User: The target is a bacterial DUF1844 domain-containing protein.

Target sequence: MSKKGDGFTMEEEGKQKLSTREAMPKIDFSSFILSLYSSGLVQLGKVEEPSTGKKSVNLDLAQHSIDMIAMLEEKTCGNLTSDEENLLKTLLSELRLAYVEARA

Starting nanobody, numbered sequentially: EVQLVESGGGLVQPGGSLTLSCAASGFTRRPIIMAWYRQAPGKKRELVAGIIGDRLTIYMDSVKGRFTISRDNAKNSVYLQMNSLRAEDTAVYYCATDQWYGLGGSYGFYIDLWGQGTLVTVSS

In silico complex, binder last:
Amino acid sequence: MSKKGDGFTMEEEGKQKLSTREAMPKIDFSSFILSLYSSGLVQLGKVEEPSTGKKSVNLDLAQHSIDMIAMLEEKTCGNLTSDEENLLKTLLSELRLAYVEARA
Amino acid sequence: EVQLVESGGGLVQPGGSLTLSCAASGFTRRPIIMAWYRQAPGKKRELVAGIIGDRLTIYMDSVKGRFTISRDNAKNSVYLQMNSLRAEDTAVYYCATDQWYGLGGSYGFYIDLWGQGTLVTVSS
Repeated sequence: MSKKGDGFTMEEEGKQKLSTREAMPKIDFSSFILSLYSSGLVQLGKVEEPSTGKKSVNLDLAQHSIDMIAMLEEKTCGNLTSDEENLLKTLLSELRLAYVEARA
Repeated sequence: EVQLVESGGGLVQPGGSLTLSCAASGFTRRPIIMAWYRQAPGKKRELVAGIIGDRLTIYMDSVKGRFTISRDNAKNSVYLQMNSLRAEDTAVYYCATDQWYGLGGSYGFYIDLWGQGTLVTVSS
């Protein structure tokens, strides 16, 4: 059974209704490009597609993922931390290599 | 109900070692990304290390060569071996993972689940 809603404790109203909203995860750049990279790996058959448990290759969607990461590299030029830049370059290079391997 | 539980934090002297563990439960399929983040007081949360799939590992530059991330798929767990600890490694360490959203090409994995954290203190 679900226990969402705020129908329990009768403390001051401000407390029981707002208890967890500020705990929501925050997006950062590294996490975002990891997500794009992981989607590309699924599309290249390097990782199983979670809903089916199967590997398959969709080169068009994989190229689209590569293009998105490459566009981000261009749009963020000069605006990334060293760690972010190194991560992006590594993931883009790895995904391009995986693309070539998947065509074989 | 997906849950991540970190453990292994503690007080350690500079140069020491700790192993952090993260047990994941409630997944219907294994997460593709598992990662460690840390947040020092007054600083932004930052990615420390990640493992994608079974073997692709990534590390922030300052921990490369000192930290090793690994996963045990049978136990649905991820580990962070931390060696040669320094005062600047003092932080709350969080385990994080992706969730799969949607079916059909444009949906992907978003790192949006993380645990309560485990404190690592490297005392001078």

All structures and binding outcomes here are predictions, with no experiments behind them.

What does R29→S + I33→S + D112→I do to the nanobody?

Expert: Predicted binding is essentially unchanged, so the start remains the current lead. In CDR1, S29 loses arginine's hydrogen bonds to the backbone of target P50 and S51, and S33 gives up isoleucine's packing against target L34 and S38. In CDR3, I112 gains contact with target S31. Gains and losses may cancel as the binder shifts.

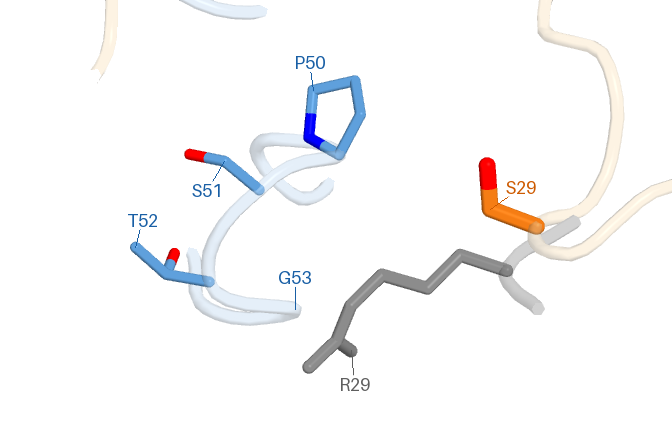
R29→S near target P50 and S51, with the old side chain gray, the new one orange and target residues blue. Dashes in these pictures mark polar contacts in a single prediction; the text follows the consensus of the predictions, so the two can differ.

User: What about Y110→F in CDR3?

Expert: It comes out about level in the prediction and is not kept. Tyrosine only grazes target S35, while phenylalanine rests against target I27. That hydrophobic pairing brings no clear benefit, and the hydroxyl seems dispensable here.

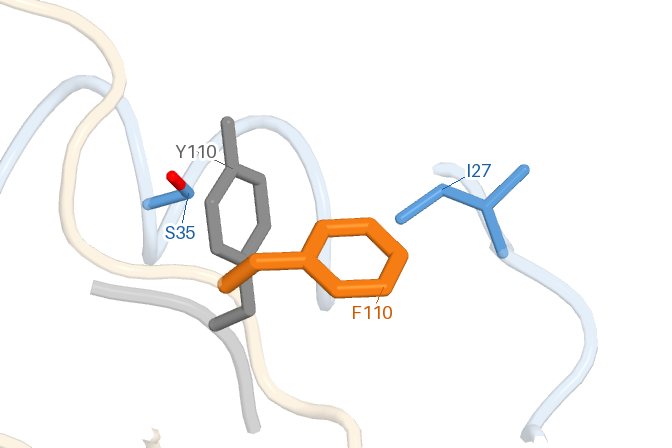
Y110→F beside target I27 and S35.

User: And D112→G, in the same loop?

Expert: Predicted binding is improved, making this variant the current lead. Both residues merely brush target P25, but the binder resettles: its I32 meets target S38, L56 meets target E94 and W100 meets target S51, while I33 leaves target S38. Removing the charge or freeing the backbone may allow a better fit.

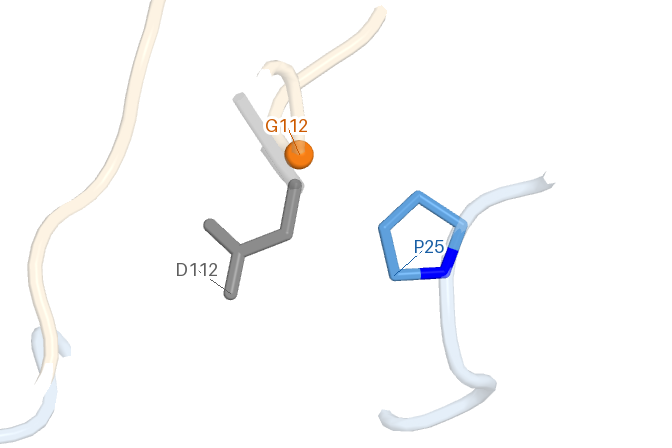
D112→G beside target P25.

User: How does R29→S fare by itself?

Expert: It comes out behind the current lead in the prediction. Arginine lies against target P50 and hydrogen-bonds to its backbone, whereas serine hardly reaches it. The short side chain probably cannot hold this target loop, so R29 stays.

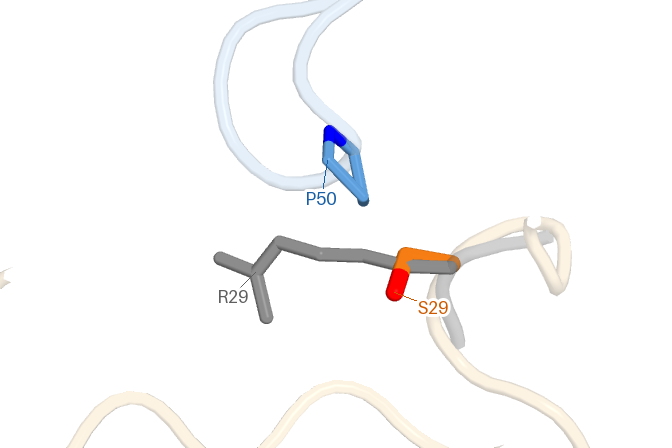
R29→S near target P50, with the old binder overlaid on the new pose.

User: What happens with I111→Y in CDR3?

Expert: This swap is expected to reduce affinity and is dropped. Isoleucine sits against target S31, on a helix, while tyrosine contacts target M24, in a loop. Binder I52 also loses target L34, and binder F109 loses target S39, suggesting that the larger ring disturbs the fit along the helix.

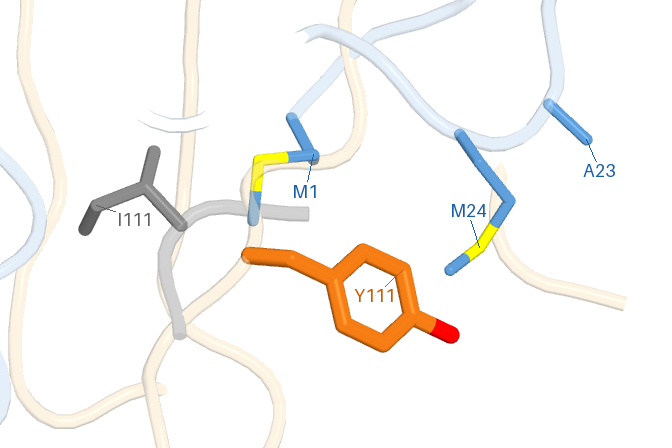
I111→Y near target M1, A23 and M24, with the old binder overlaid on the new pose.

User: And G102→D, also in CDR3?

Expert: It comes out ahead in the prediction and joins G112 in the current lead. Neither residue has a stable target contact, so the effect appears indirect. In the adjusted pose, the backbone of binder Y107 hydrogen-bonds to target S39, and framework residues D61 and W114 settle against target D83 and P25, respectively. Replacing glycine may favor a useful loop shape.

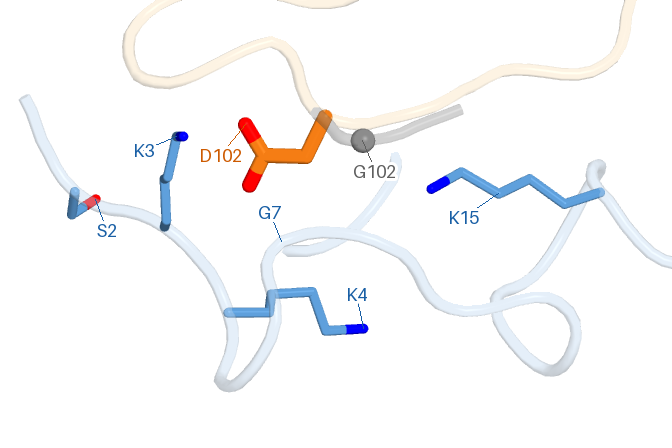
G102→D near target K3, K4 and K15, with the old binder overlaid on the new pose.

User: What does R29→S + I33→V do in CDR1?

Expert: Predicted binding is sharply reduced, and neither swap is kept. Valine preserves isoleucine's contact with target L34. Serine still meets target P50 but loses the hydrogen bonds to the backbone of target P50 and T52. Binder Y107 also loses its bonds to target S39 and S51. The earlier single swap points toward S29, though valine may contribute.

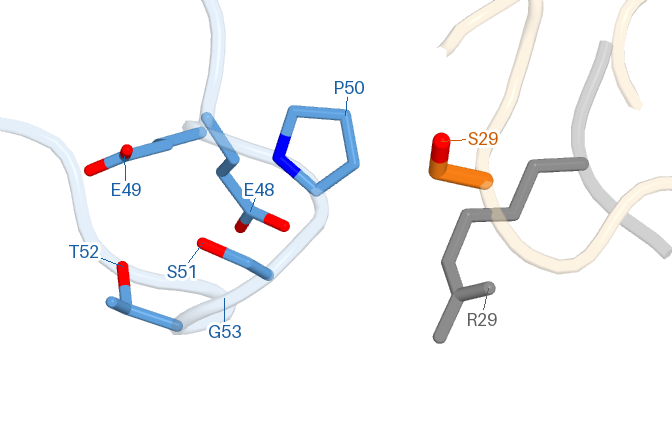
R29→S beside target residues E48 to G53.

User: How about F27→H + F109→Y + G112→A?

Expert: The variant falls behind in the prediction, so the current lead holds. Position 27 in CDR1 has no lasting target contact either way. In CDR3, Y109 keeps the backbone hydrogen bond to target S35 but loses phenylalanine's packing against target S35 and S38, and A112 loses glycine's faint contact with target L18. The added hydroxyl may fit poorly against the helix, but its effect is not isolated.

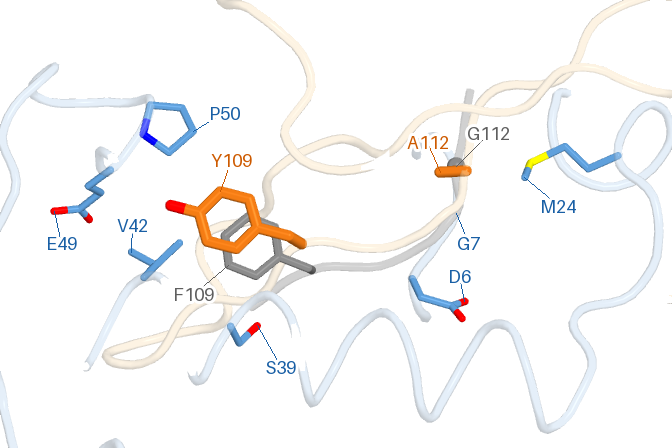
F109→Y + G112→A with target M24, S39, V42 and P50.

User: What about Y101→D + G104→Q + Y107→N, all in CDR3?

Expert: Predicted binding is reduced, and the variant is set aside. Positions 101 and 104 make no consistent target contact before or after. Y107, however, lies against target V42, E49, P50 and S51 and hydrogen-bonds to target S39 and S51, while asparagine only skims target S39 and Q43. Losing a ring that spans helix and loop is the likeliest cause.

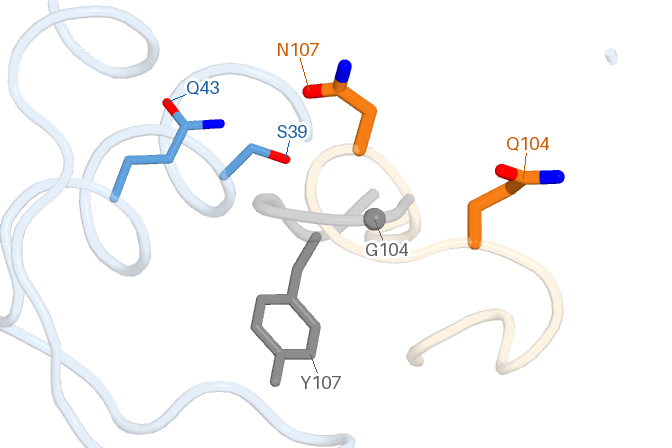
Y107→N + G104→Q near target S39 and Q43, with the old binder overlaid on the new pose.

User: And R55→Y + G104→N + Y107→S?

Expert: This combination is expected to reduce affinity, so it is not carried forward. In CDR2, Y55 lightly touches target L41 and K46, where arginine has no regular partner. Position 104 stays unengaged, and S107 loses all of tyrosine's contacts. That again suggests a need for a large side chain at 107, although other swaps accompany it both times.

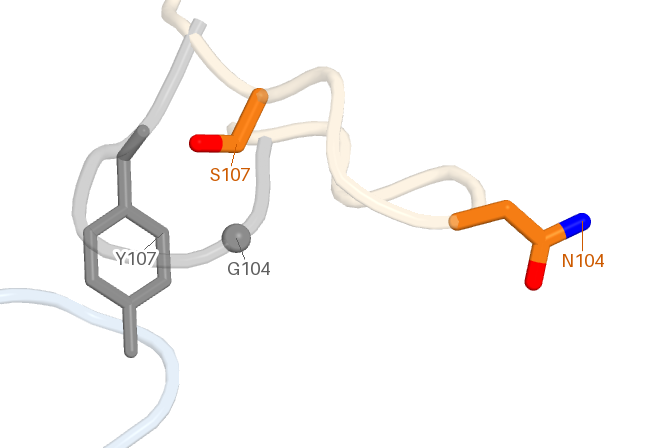
Y107→S + G104→N, with the old binder overlaid on the new pose and no target residue near enough to draw.

User: What does R29→F do?

Expert: It comes out far behind in the prediction, and arginine stays. Phenylalanine lies against target P50 and S51, but its ring cannot donate arginine's hydrogen bonds to the backbone of target P50 and T52. Bulk alone apparently does not satisfy this loop.

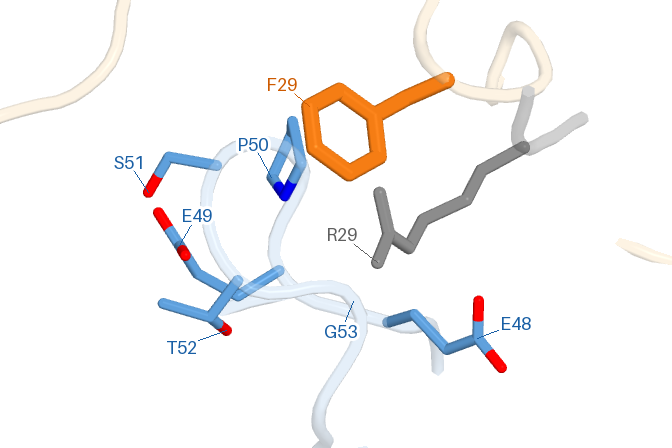
R29→F beside target residues E48 to G53.

User: And R29→G + L103→F?

Expert: Predicted binding is greatly reduced, so both are dropped. Glycine gives up arginine's whole hold on target P50, T52 and G53, while position 103 in CDR3 has no stable contact with either side chain. The missing arginine is the probable cause, in line with the single swaps at 29.

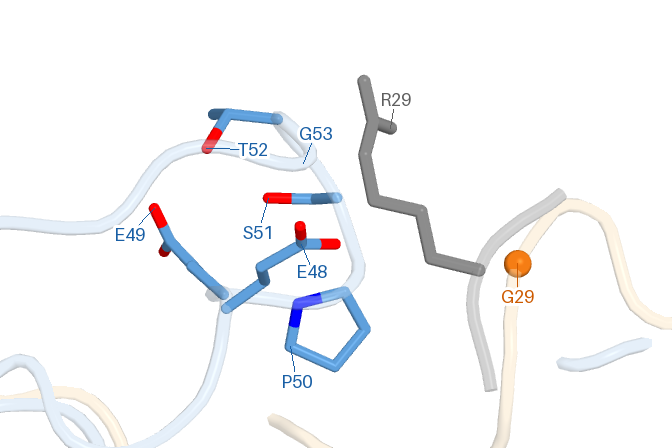
R29→G beside target residues E48 to G53.

User: How does R55→T in CDR2 fare?

Expert: Predicted binding is about unchanged, and the current lead keeps R55. Neither residue engages the target consistently in this variant or the lead, which may explain the tolerance.

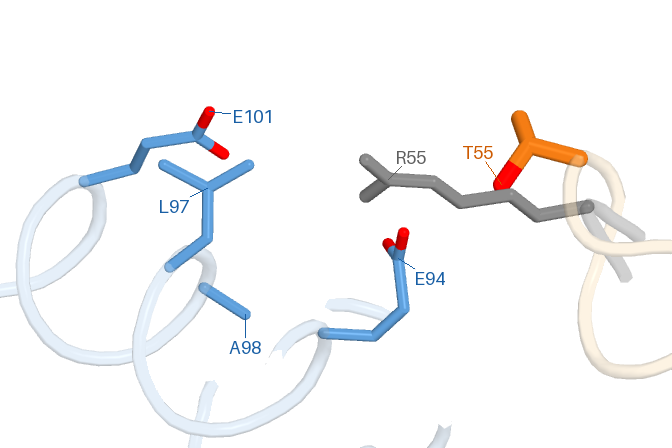
R55→T near target E94, L97, A98 and E101.

User: What about I32→Y + I58→M?

Expert: The pair is expected to reduce affinity substantially and is not kept. In CDR1, Y32 retains isoleucine's contacts with target S38 and V47. In CDR2, M58 reaches target L34 and L91 as well as L87. Yet binder R29 loses its bond to the backbone of target P50, and binder L56 leaves target T90. One or both replacements may push the binder out of position.

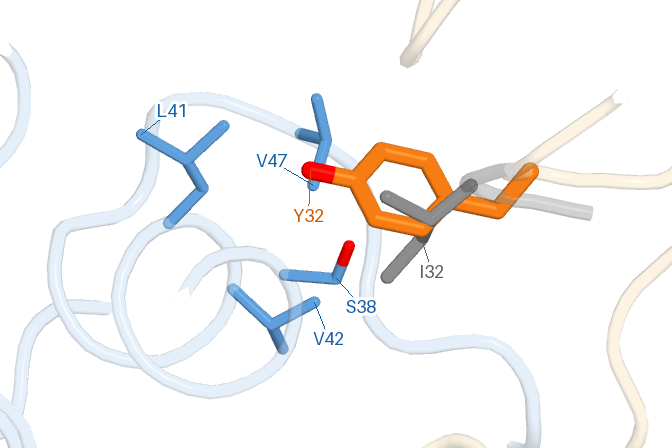
I32→Y among target S38, L41, V42 and V47.

User: And D102→S + G105→W in CDR3?

Expert: Predicted binding is improved, and this becomes the current lead. Glycine scarcely reaches target L61, whereas tryptophan rests against it. Position 102 still has no stable partner. Covering a hydrophobic helix residue with a broad ring is a plausible gain, though the two swaps are not separated.

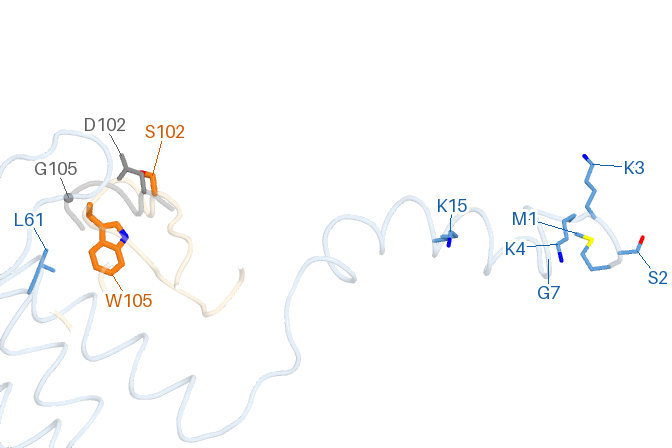
G105→W + D102→S with target K3, K4, K15 and L61.

User: What does G112→D do in this setting?

Expert: It comes out behind in the prediction, so glycine stays. Glycine has no lasting contact, while aspartate forms a salt bridge with target R21, touches target P25 and makes a backbone hydrogen bond with target E22. Meanwhile, binder Y110 loses target M24 and binder W114 loses target P25. The contacts alone do not explain the result, but both direct comparisons favor glycine over aspartate.

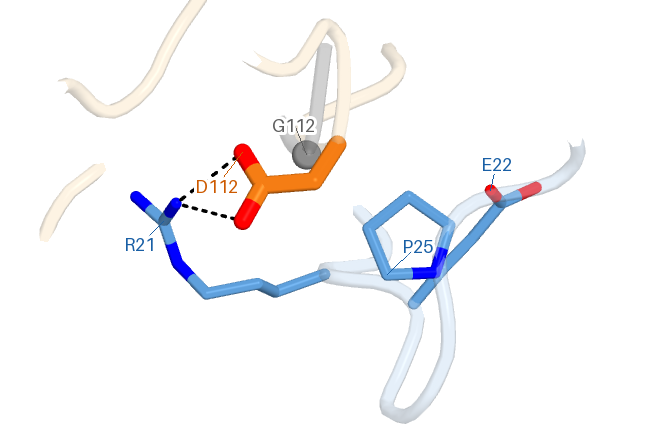
G112→D near target R21, E22 and P25, with the old binder overlaid on the new pose.

User: How about I32→N + I58→V + S102→D?

Expert: Together they are expected to enhance affinity, and all are kept. N32 trades isoleucine's packing against target S38 and V47 for a hydrogen bond to S38, a sensible match for that hydroxyl. The smaller V58 keeps target L87 but lets go of target L34, and position 102 remains unengaged. As the binder moves, its R55 gains target L41 and A98 and its Y101 gains target M24, while W105 leaves target L61. No single swap can take the credit.

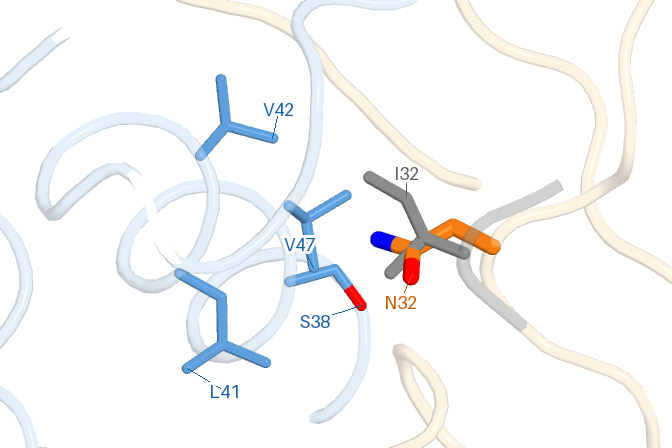
I32→N among target S38, L41, V42 and V47.

User: Which design is best overall?

Expert: The current lead, which comes out far ahead of the start in the prediction and has a confidently modelled interface. It carries I32→N + I58→V + G102→D + G105→W + D112→G.

Final sequence: EVQLVESGGGLVQPGGSLTLSCAASGFTRRPNIMAWYRQAPGKKRELVAGIIGDRLTVYMDSVKGRFTISRDNAKNSVYLQMNSLRAEDTAVYYCATDQWYDLGWSYGFYIGLWGQGTLVTVSS

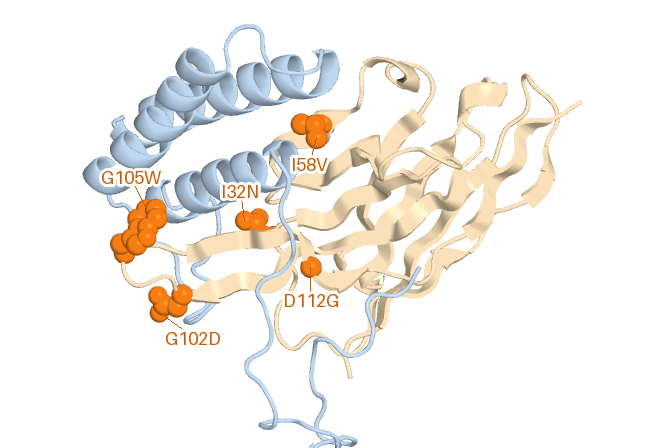
The final complex, with the target pale blue, the binder pale orange and side chains that differ from the start as orange spheres.

User: What does this target want from a binder?

Expert: The predictions favor a hold on both the target loop around P50 and the helix from L34 to Q43. Arginine at binder position 29 donates hydrogen bonds to that loop's backbone, while aromatic W100 lies against it and Y107 and F109 span loop and helix. Aliphatic binder residues at 33, 52, 56 and 58 cover target L34, Y37 and L87.

They also favor glycine at binder position 112 and aspartate over glycine at 102, apparently for indirect reasons. A small polar residue at 32, facing target S38, and tryptophan at 105, which ends up against target H64 and M68, have support only from combined swaps.

The predictions argue against replacing binder R29 or placing tyrosine at 111 or aspartate at 112. Less directly, they disfavor shrinking Y107 or pairing tyrosine at 32 with methionine at 58. New contacts do not ensure better predicted binding, so each swap needs weighing against what it displaces.